# A nanobody against a GxxExxY protein

The surface covered by this nanobody centred on an exposed strand of its target, a GxxExxY protein from Candidatus Uhrbacteria. Helices bearing aromatic and charged side chains flanked the strand, which ran on into a loop near the C terminus.

Target sequence: MEELSNKADLSYEVVGACFEAYNEVGFGHREKIYYKAIAICLEKRGLTFIQQKRIPVFCHGKKVGDYLVDFLIGDQIILELKVGERFKLNDYKQLKSYLVSFNKPLGLLVRFGEDGVTYTRILPPIQTTPNS

Starting binder: QVQLQESGGGLVQAGGSLRLSCAASGNSISGSDVGWYRQAPGKERELVAGIDRFGDTSYADSVKGRFTISRDNAKNTVYLQMNSLKPEDTAVYYCAVYGEYTGRKPEPLDYWGQGTQVTVSS

Modelled complex:
Amino acid sequence: MEELSNKADLSYEVVGACFEAYNEVGFGHREKIYYKAIAICLEKRGLTFIQQKRIPVFCHGKKVGDYLVDFLIGDQIILELKVGERFKLNDYKQLKSYLVSFNKPLGLLVRFGEDGVTYTRILPPIQTTPNS
Amino acid sequence: QVQLQESGGGLVQAGGSLRLSCAASGNSISGSDVGWYRQAPGKERELVAGIDRFGDTSYADSVKGRFTISRDNAKNTVYLQMNSLKPEDTAVYYCAVYGEYTGRKPEPLDYWGQGTQVTVSS
């Protein structure tokens, strides 16, 4: 079982980096500006991360495409950024599926909007198979 | 802001059942993910059951088939039905609700209850 306090501390630092990036740059910029701003704020806080981590999709062993994860931080947190519109159902479901695919304990869904930063935590299912 | 009140814990013999409740006030939790955690003496806190905002449930292997998480949105309450209890289920059980926040300064997303003791005697 992962140490819960370590995971919580990292998530607060990541959220802090997102708010810092938003507040320093302001609203109204293209999405890639915010990706770079978040990366700078994560680096400033001494956090390690991978941007644009690929999740390959296969059909009968042949690659048919990739999904890209915006940030994998500290090898534990998957962060997905949206700019503008509110989260949709698929945003939550997709991040949850990424947590399963990469076997990661925590997701952060973050939106930069005119009204500020919106964020929520996404937890993986406890089991590796559906519990329906 | 959400305030959580856990209840339903107690002493029970092995093989018995308990139903834990996590009643929320201050705001609706129907749109939130909810987890039940437990922590036994000398052990790390572990997530044992979860129900997401879409109704999908998940369970730790140690409790699968014995525990059932459910929610009653009309009562703003989440339940953990614990059947076939074993001495190793003895722990303090916590509920946690994970919200969504919008603002200019970070605020905590998670709200925790105070915990309810479950003791399973052999």
């Amino acid at each position: 079982m992962e140490e819960l306090s370590n995971k919580a501390d990292l998530s607060y630092e990541v959220v802090g980096a997102c708010f810092e990036a938003y507040n320093e740059v302001g609203f109204g910029h293209r999405e890639k500006i915010y990706y770079k701003a978040i990366a700078i704020c994560l680096e400033k806080r001494g956090l390690t991360f991978i941007q644009q981590k690929r999740i390959p999709v296969f059909c009968h062993g042949k690659k048919v495409g990739d999904y890209l994860v915006d940030f994998l931080i500290g090898d534990q947190i998957i962060l997905e950024l949206k700019v503008g519109e509110r989260f949709k159902l698929n945003d939550y479901k997709q991040l949850k599926s990424y947590l399963v695919s990469f076997n990661k304990p925590l997701g952060l869904l973050v939106r930069f909007g005119e009204d500020g930063v919106t964020y929520t935590r996404i937890l993986p299912p406890i089991q590796t198979t559906p519990n329906s | 802001q959400v305030q959580l009140q856990e209840s339903g814990g107690g002493l029970v013999q092995a093989g018995g059942s308990l139903r834990l409740s996590c009643a929320a006030s201050g705001n609706s939790i129907s749109g939130s993910d909810v987890g039940w955690y437990r922590q036994a003496p000398g052990k790390e806190r572990e997530l044992v059951a979860g129900i997401d905002r879409f109704g999908d449930t998940s369970y730790a292997d140690s409790v699968k088939g014995r525990f059932t998480i459910s929610r009653d949105n009309a009562k703003n309450t989440v339940y953990l039905q614990m059947n076939s209890l074993k001495p190793e289920d003895t722990a303090v059980y916590y509920c946690a609700v994970y919200g969504e926040y919008t603002g200019r300064k970070p605020e905590p997303l998670d709200y925790w209850g105070q915990g309810t003791q479950v003791t399973v005697s052999s």

All structures and effects on binding were computed rather than measured, each outcome being a judgement of a predicted interface. Each round mutated the baseline, meaning the best design so far. Numbering ran sequentially along each chain, without an antibody scheme.

## The central strand and the helix beside it

Round 1 introduced D33G/T102L. The binder's Asp33, in CDR1, had only grazed target Arg121, while Thr102, in CDR3, had rested against target Asp115 and Thr118 and hydrogen-bonded to the latter. Applied to this binder, the pair was predicted to be highly detrimental to binding and was dropped. No reliable pose emerged. Leucine lacks threonine's hydroxyl and glycine can loosen a loop, so either mutation could have contributed.

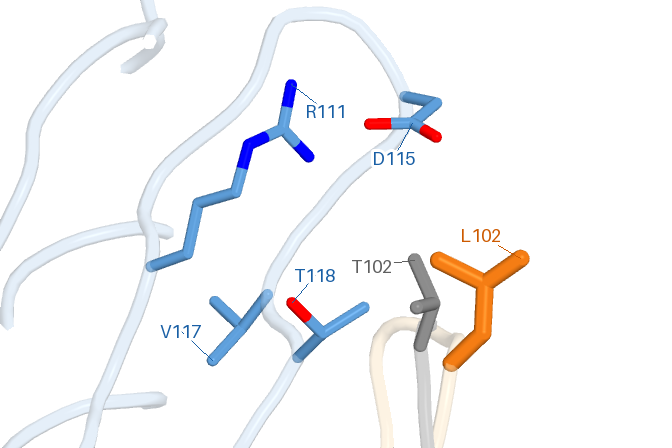
T102L is shown with the old side chain in gray, the new one in orange, and target Arg111, Asp115, Val117 and Thr118 in blue. Dashes in these pictures mark polar contacts in a single prediction; the text follows the consensus of the predictions, so the two can differ.

Round 2 tested Y59L/G99D. Tyr59, in CDR2, had lightly touched target Ile126 and Gln127, and the backbone of CDR3's Gly99 had hydrogen-bonded to target Thr120. The result was likely a poorer binder than the baseline, by prediction. Leu59 remained peripheral, but Asp99 lost the bond and only skimmed target Tyr119 and Thr120. A carboxylate may have been awkward so near the strand, though it was not tested alone.

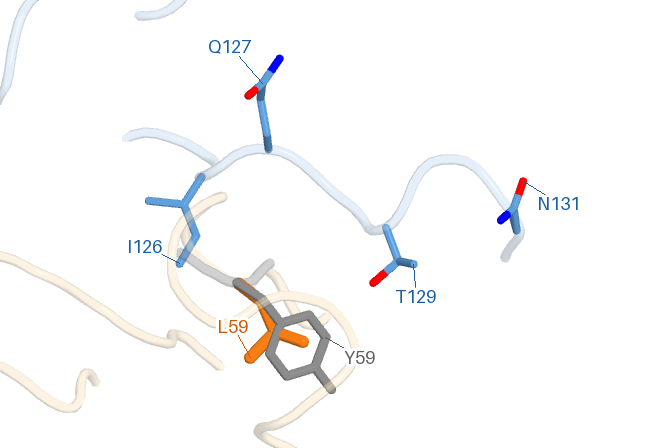
Y59L is shown near target Ile126, Gln127, Thr129 and Asn131.

Round 3 combined F54L/T102W. CDR2's Phe54 had lain against Leu89, Tyr92 and Lys93 on a target helix, and binder Thr102 against target Asp115 and Thr118. According to the prediction, this variant bound worse than the baseline. Its placement was too uncertain for contacts to be read. Tryptophan might have overfilled a site occupied by a small polar residue, but its effect could not be separated from the leucine's.

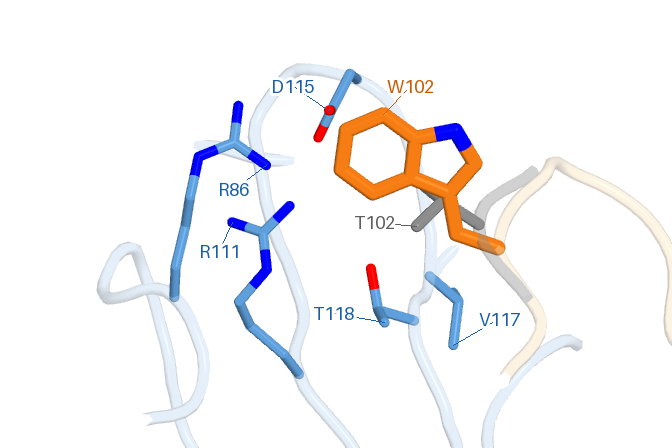
T102W is shown among target Arg86, Arg111, Asp115, Val117 and Thr118.

Round 4 made D33F/D52P. Binder Asp33 had brushed target Arg121, and CDR2's Asp52 had formed a salt bridge with target Lys96. Together, the mutations lowered predicted affinity, leaving the starting design as the baseline. Again there was no dependable pose. Proline cannot form a salt bridge and restricts the backbone, which offered one explanation; the bulky phenylalanine offered another.

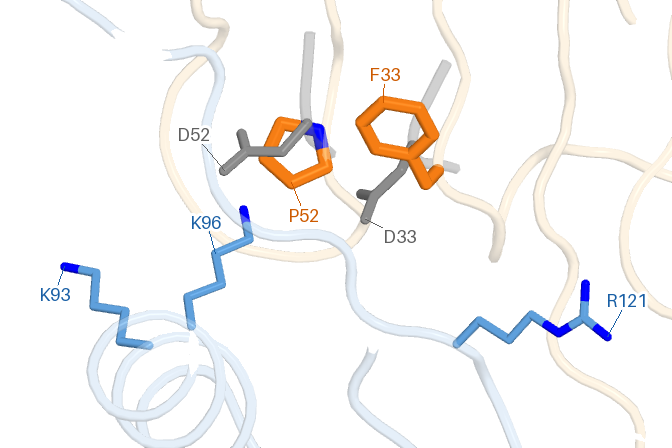
D33F/D52P is shown with target Lys93, Lys96 and Arg121.

## The C-terminal loop and the strand leading into it

Round 5 tried G50L in CDR2, where glycine had made scant contact with target Ile126. This mutation was predicted to be strongly beneficial for binding, and it entered the baseline. Leu50 nestled against target Leu123 and Ile126. It probably filled space that glycine had left empty, shielding two hydrophobic side chains from water.

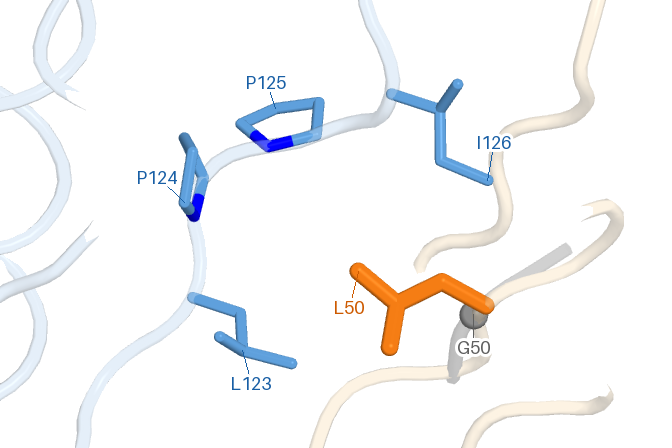
G50L is shown beside target Leu123, Pro124, Pro125 and Ile126.

Round 6 introduced Y59D, replacing a binder tyrosine at the fringe of target Ile126 and Thr128. The variant was modelled as likely on par with the baseline and was not kept. Aspartate touched the same residues just as faintly, suggesting that the ring had contributed little.

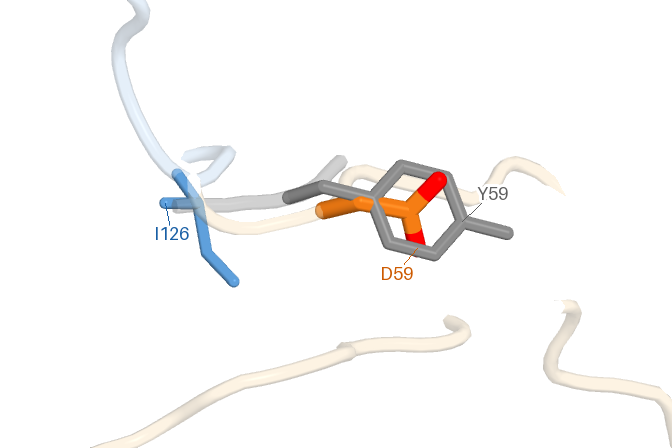
Y59D is shown near target Ile126.

Round 7 tested G99T/E100L in CDR3. Gly99 had bonded through its backbone to target Thr120, while Glu100 had contacted target Phe87, Thr118 and Thr120 and hydrogen-bonded to target Tyr92. According to the prediction, the variant bound about as well as the baseline, which stayed in place. Thr99 preserved the backbone bond, Leu100 kept the packing without the hydrogen bond, and binder Tyr98 gained contact with target Arg121. Apparently neither the glycine nor the charge was essential while those interactions survived.

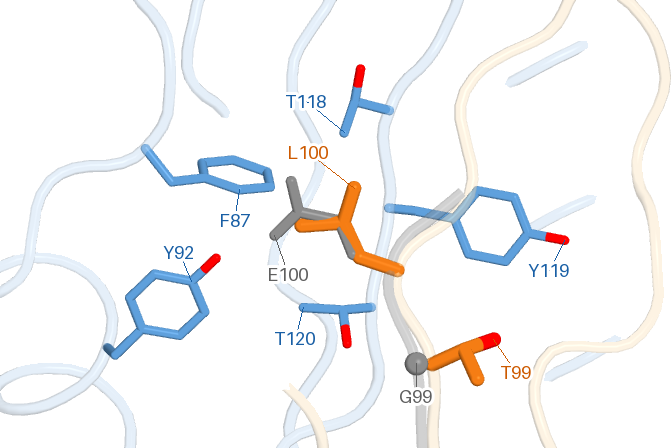
G99T/E100L is shown with target Phe87, Tyr92, Thr118, Tyr119 and Thr120.

Round 8 made Y59T, at the binder tyrosine that skirted target Ile126 and Thr128. The mutation left expected affinity essentially unchanged and was not adopted. Threonine made the same marginal contacts, consistent with a tolerant position at the rim.

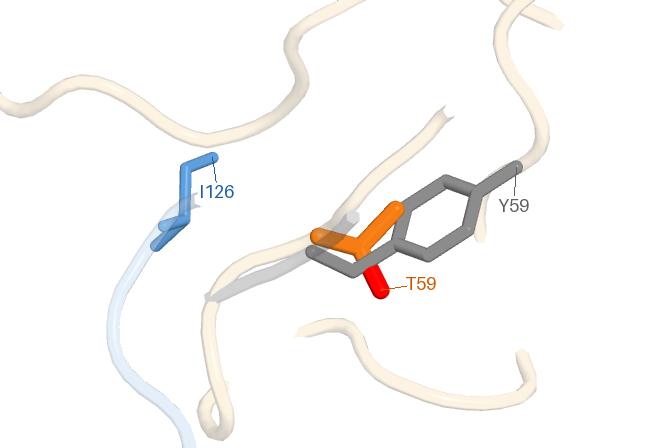
Y59T is shown near target Ile126.

Round 9 paired R53L/E107L. CDR2's Arg53 had leaned on target Tyr92 and hydrogen-bonded to the backbone of target Arg121; CDR3's Glu107 had bonded through its own backbone to target Tyr119. The pair was predicted to be detrimental to binding. Leu107 kept its bond, but Leu53 retained only the packing. Binder Asp33 and Asp52 gained interactions with target Lys96, while binder Gly99 lost its bond to target Thr120 and Glu100 lost its packing against target Phe87 and Thr120. The arginine may have helped seat the binder on the strand, although E107L could have shared the blame.

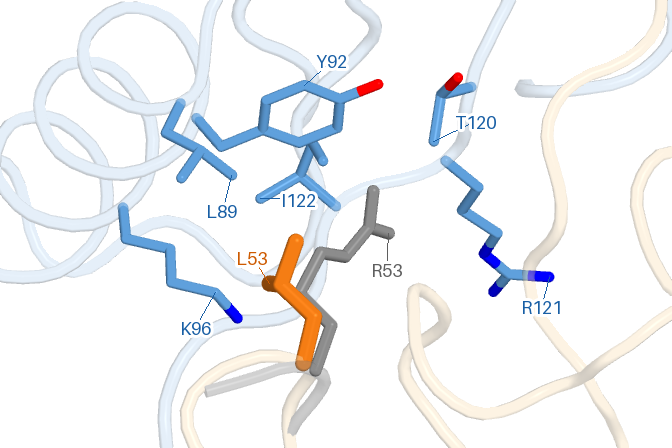
R53L is shown among target Leu89, Tyr92, Lys96, Thr120 and Arg121.

Round 10 tried Y98A, removing a CDR3 ring that had rested on target Leu123. The prediction put it roughly level with the baseline, and the tyrosine stayed. Ala98 hardly reached target Arg121, so the tyrosine's packing had presumably added little.

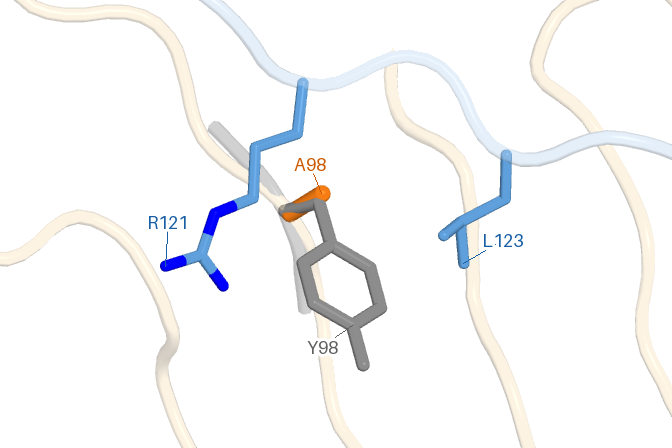
Y98A is shown with target Arg121 and Leu123.

## The flanking helices and the CDR3 contact surface

Round 11 introduced D33K/D52N. Binder Asp33 had sat at the edge of target Arg121, Ile122 and Leu123, and binder Asp52 had paired with target Lys96. According to the prediction, this variant bound far worse than the baseline. No trustworthy pose was obtained. Removing two negative charges and adding a positive one near the target's lysine and arginine plausibly replaced attraction with repulsion.

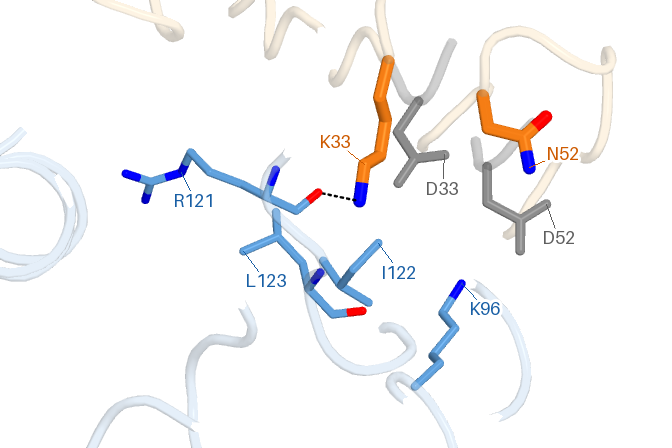
D33K/D52N is shown with target Lys96, Arg121, Ile122 and Leu123.

Round 12 combined F54I/D110Y. Binder Phe54 had covered target Leu89, Tyr92 and Lys93, while CDR3's Asp110 had hydrogen-bonded to target Tyr12 and formed a salt bridge with target Arg121. The pair raised predicted affinity, and both mutations were carried forward. Ile54 covered the same helix residues, and Tyr110 lay against target Arg121 and hydrogen-bonded to target Asp9. Target Tyr92 exchanged its bond to binder Glu100 for bonds to binder Asp33 and Asp52, while CDR3 lost some packing against target Thr120 and Phe19. Aromatic contact with arginine may have compensated for the salt bridge, or isoleucine may have let CDR2 settle differently; neither mutation was isolated.

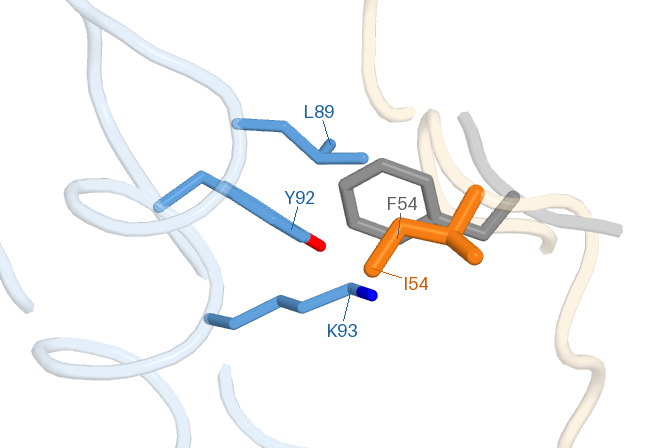
F54I is shown against target Leu89, Tyr92 and Lys93.

Round 13 tested Y101H in CDR3, where tyrosine had both pressed against target Tyr119 and paired with its backbone. Applied to this binder, the mutation was predicted to be detrimental to binding. His101 preserved both interactions, and only a distant contact, between binder Lys64 and target Thr128, disappeared. The contacts did not readily explain the decline.

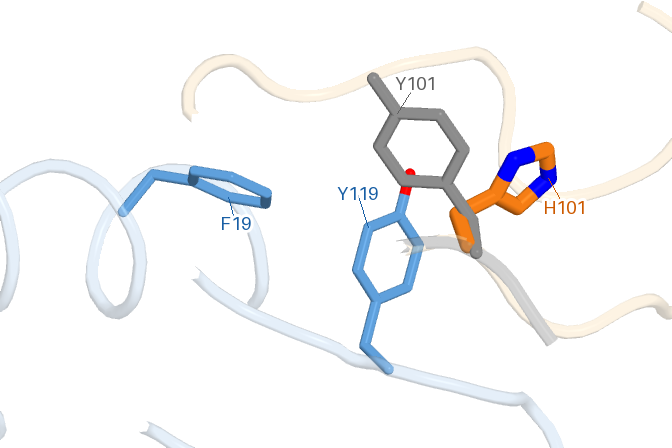
Y101H is shown beside target Phe19 and Tyr119.

Round 14 made G55D/T102Q. CDR2's Gly55 had lacked any consistent target contact, whereas binder Thr102 had touched target Asp115 and hydrogen-bonded to target Thr118. The computed result was likely a poorer binder than the baseline. Asp55 found no steady partner, and Gln102 still touched Thr118 but bonded to Asp115 instead. Binder Ile54 lost contact with target Tyr92 and Lys93, as did binder Lys64 with target Thr128. Glutamine may have suited the strand less well than threonine, or replacing glycine may have distorted CDR2.

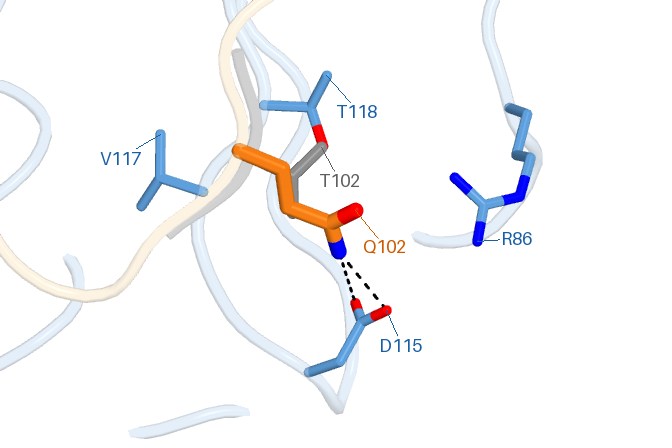
T102Q is shown among target Arg86, Asp115, Val117 and Thr118.

Round 15 introduced Y98W/L109Y in CDR3. Tyr98 had contacted target Arg121 and Leu123, and Leu109 had sat among target Ser11, Val15, Leu108, Tyr119 and Arg121. According to the prediction, the variant bound better than the baseline, which it replaced. Trp98 kept the tyrosine's partners, reached target Leu4 and hydrogen-bonded to the backbone of target Arg121. Tyr109 traded the leucine's packing for a backbone bond to target Tyr119. Binder Glu100, Tyr101 and Pro108 gained packing against target Thr120, Phe19 and Tyr12, respectively, though some contacts lapsed, including binder Leu50 with target Leu123. Tryptophan's larger ring may have reached what tyrosine could not, but the credit belonged to the pair.

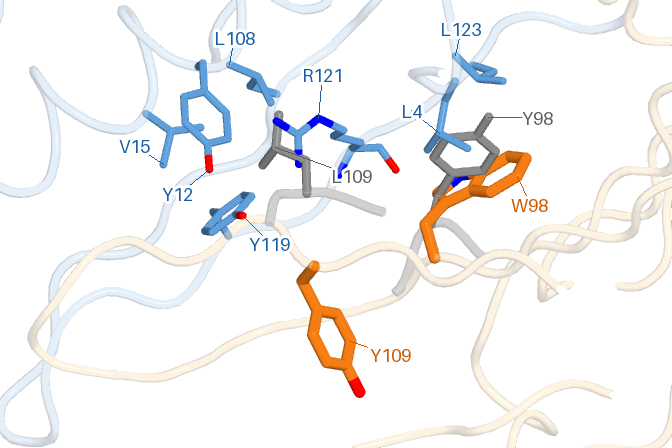
Y98W/L109Y is shown with target Leu4, Tyr12, Val15, Leu108, Tyr119, Arg121 and Leu123.

Round 16 tried G103Y, at a CDR3 glycine that had paired backbone to backbone with target Val117. The mutation sharply lowered predicted affinity and was discarded. Tyr103 kept that bond and lay against target Phe19 and Tyr119, but binder Tyr101 lost its packing against both, and binder Glu100 lost target Thr120. The new ring seemingly displaced one already in place, a cost that added contacts from binder Thr102 and Tyr109 did not offset.

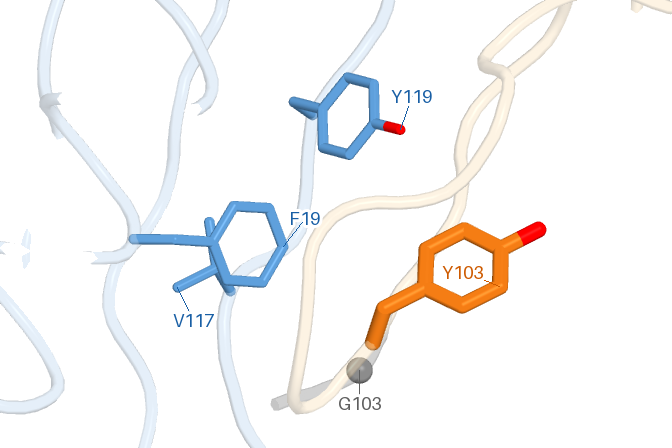
G103Y is shown with target Phe19, Val117 and Tyr119.

## The interface as a whole

The best design came from round 15 and carried G50L/F54I/Y98W/L109Y/D110Y. It was predicted to bind far better than the start, with a confidently modelled interface.

Final binder: QVQLQESGGGLVQAGGSLRLSCAASGNSISGSDVGWYRQAPGKERELVALIDRIGDTSYADSVKGRFTISRDNAKNTVYLQMNSLKPEDTAVYYCAVWGEYTGRKPEPYYYWGQGTQVTVSS

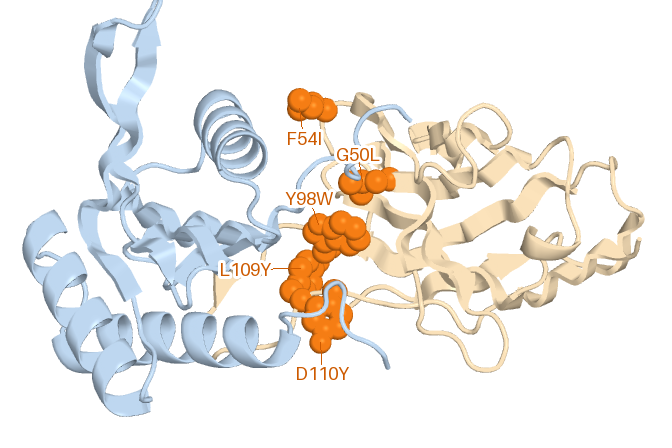
The whole complex is shown with the target in pale blue, the binder in pale orange and the side chains that differ from the start as orange spheres.

The predictions favored a CDR3 that followed the target strand from Val117 to Thr120, held by backbone bonds from binder positions 99, 101, 103, 107 and 109. They preferred tyrosine to histidine at 101 and glycine to tyrosine at 103. Small, polar Thr102 seemed worth keeping, although it was only ever replaced alongside another mutation.

Around that core, the clearest predicted gain came from binder Leu50 against the target's hydrophobic loop at Ile126. Binder Ile54 with Tyr110, and Trp98 with Tyr109, were favored as pairs, placing a branched hydrophobic residue by target Leu89 and aromatic rings around target Leu4 and Arg121. Binder position 59 tolerated aspartate or threonine without benefit.

On evidence from paired mutations, the predictions also favored retaining the binder's acidic Asp33 and Asp52 near target Tyr92 and Lys96, and its Arg53 as a hydrogen-bond donor to the strand. They argued against making that acidic patch positive, placing aspartate at binder position 99, or adding a ring that competed with binder Tyr101 for target Phe19 and Tyr119.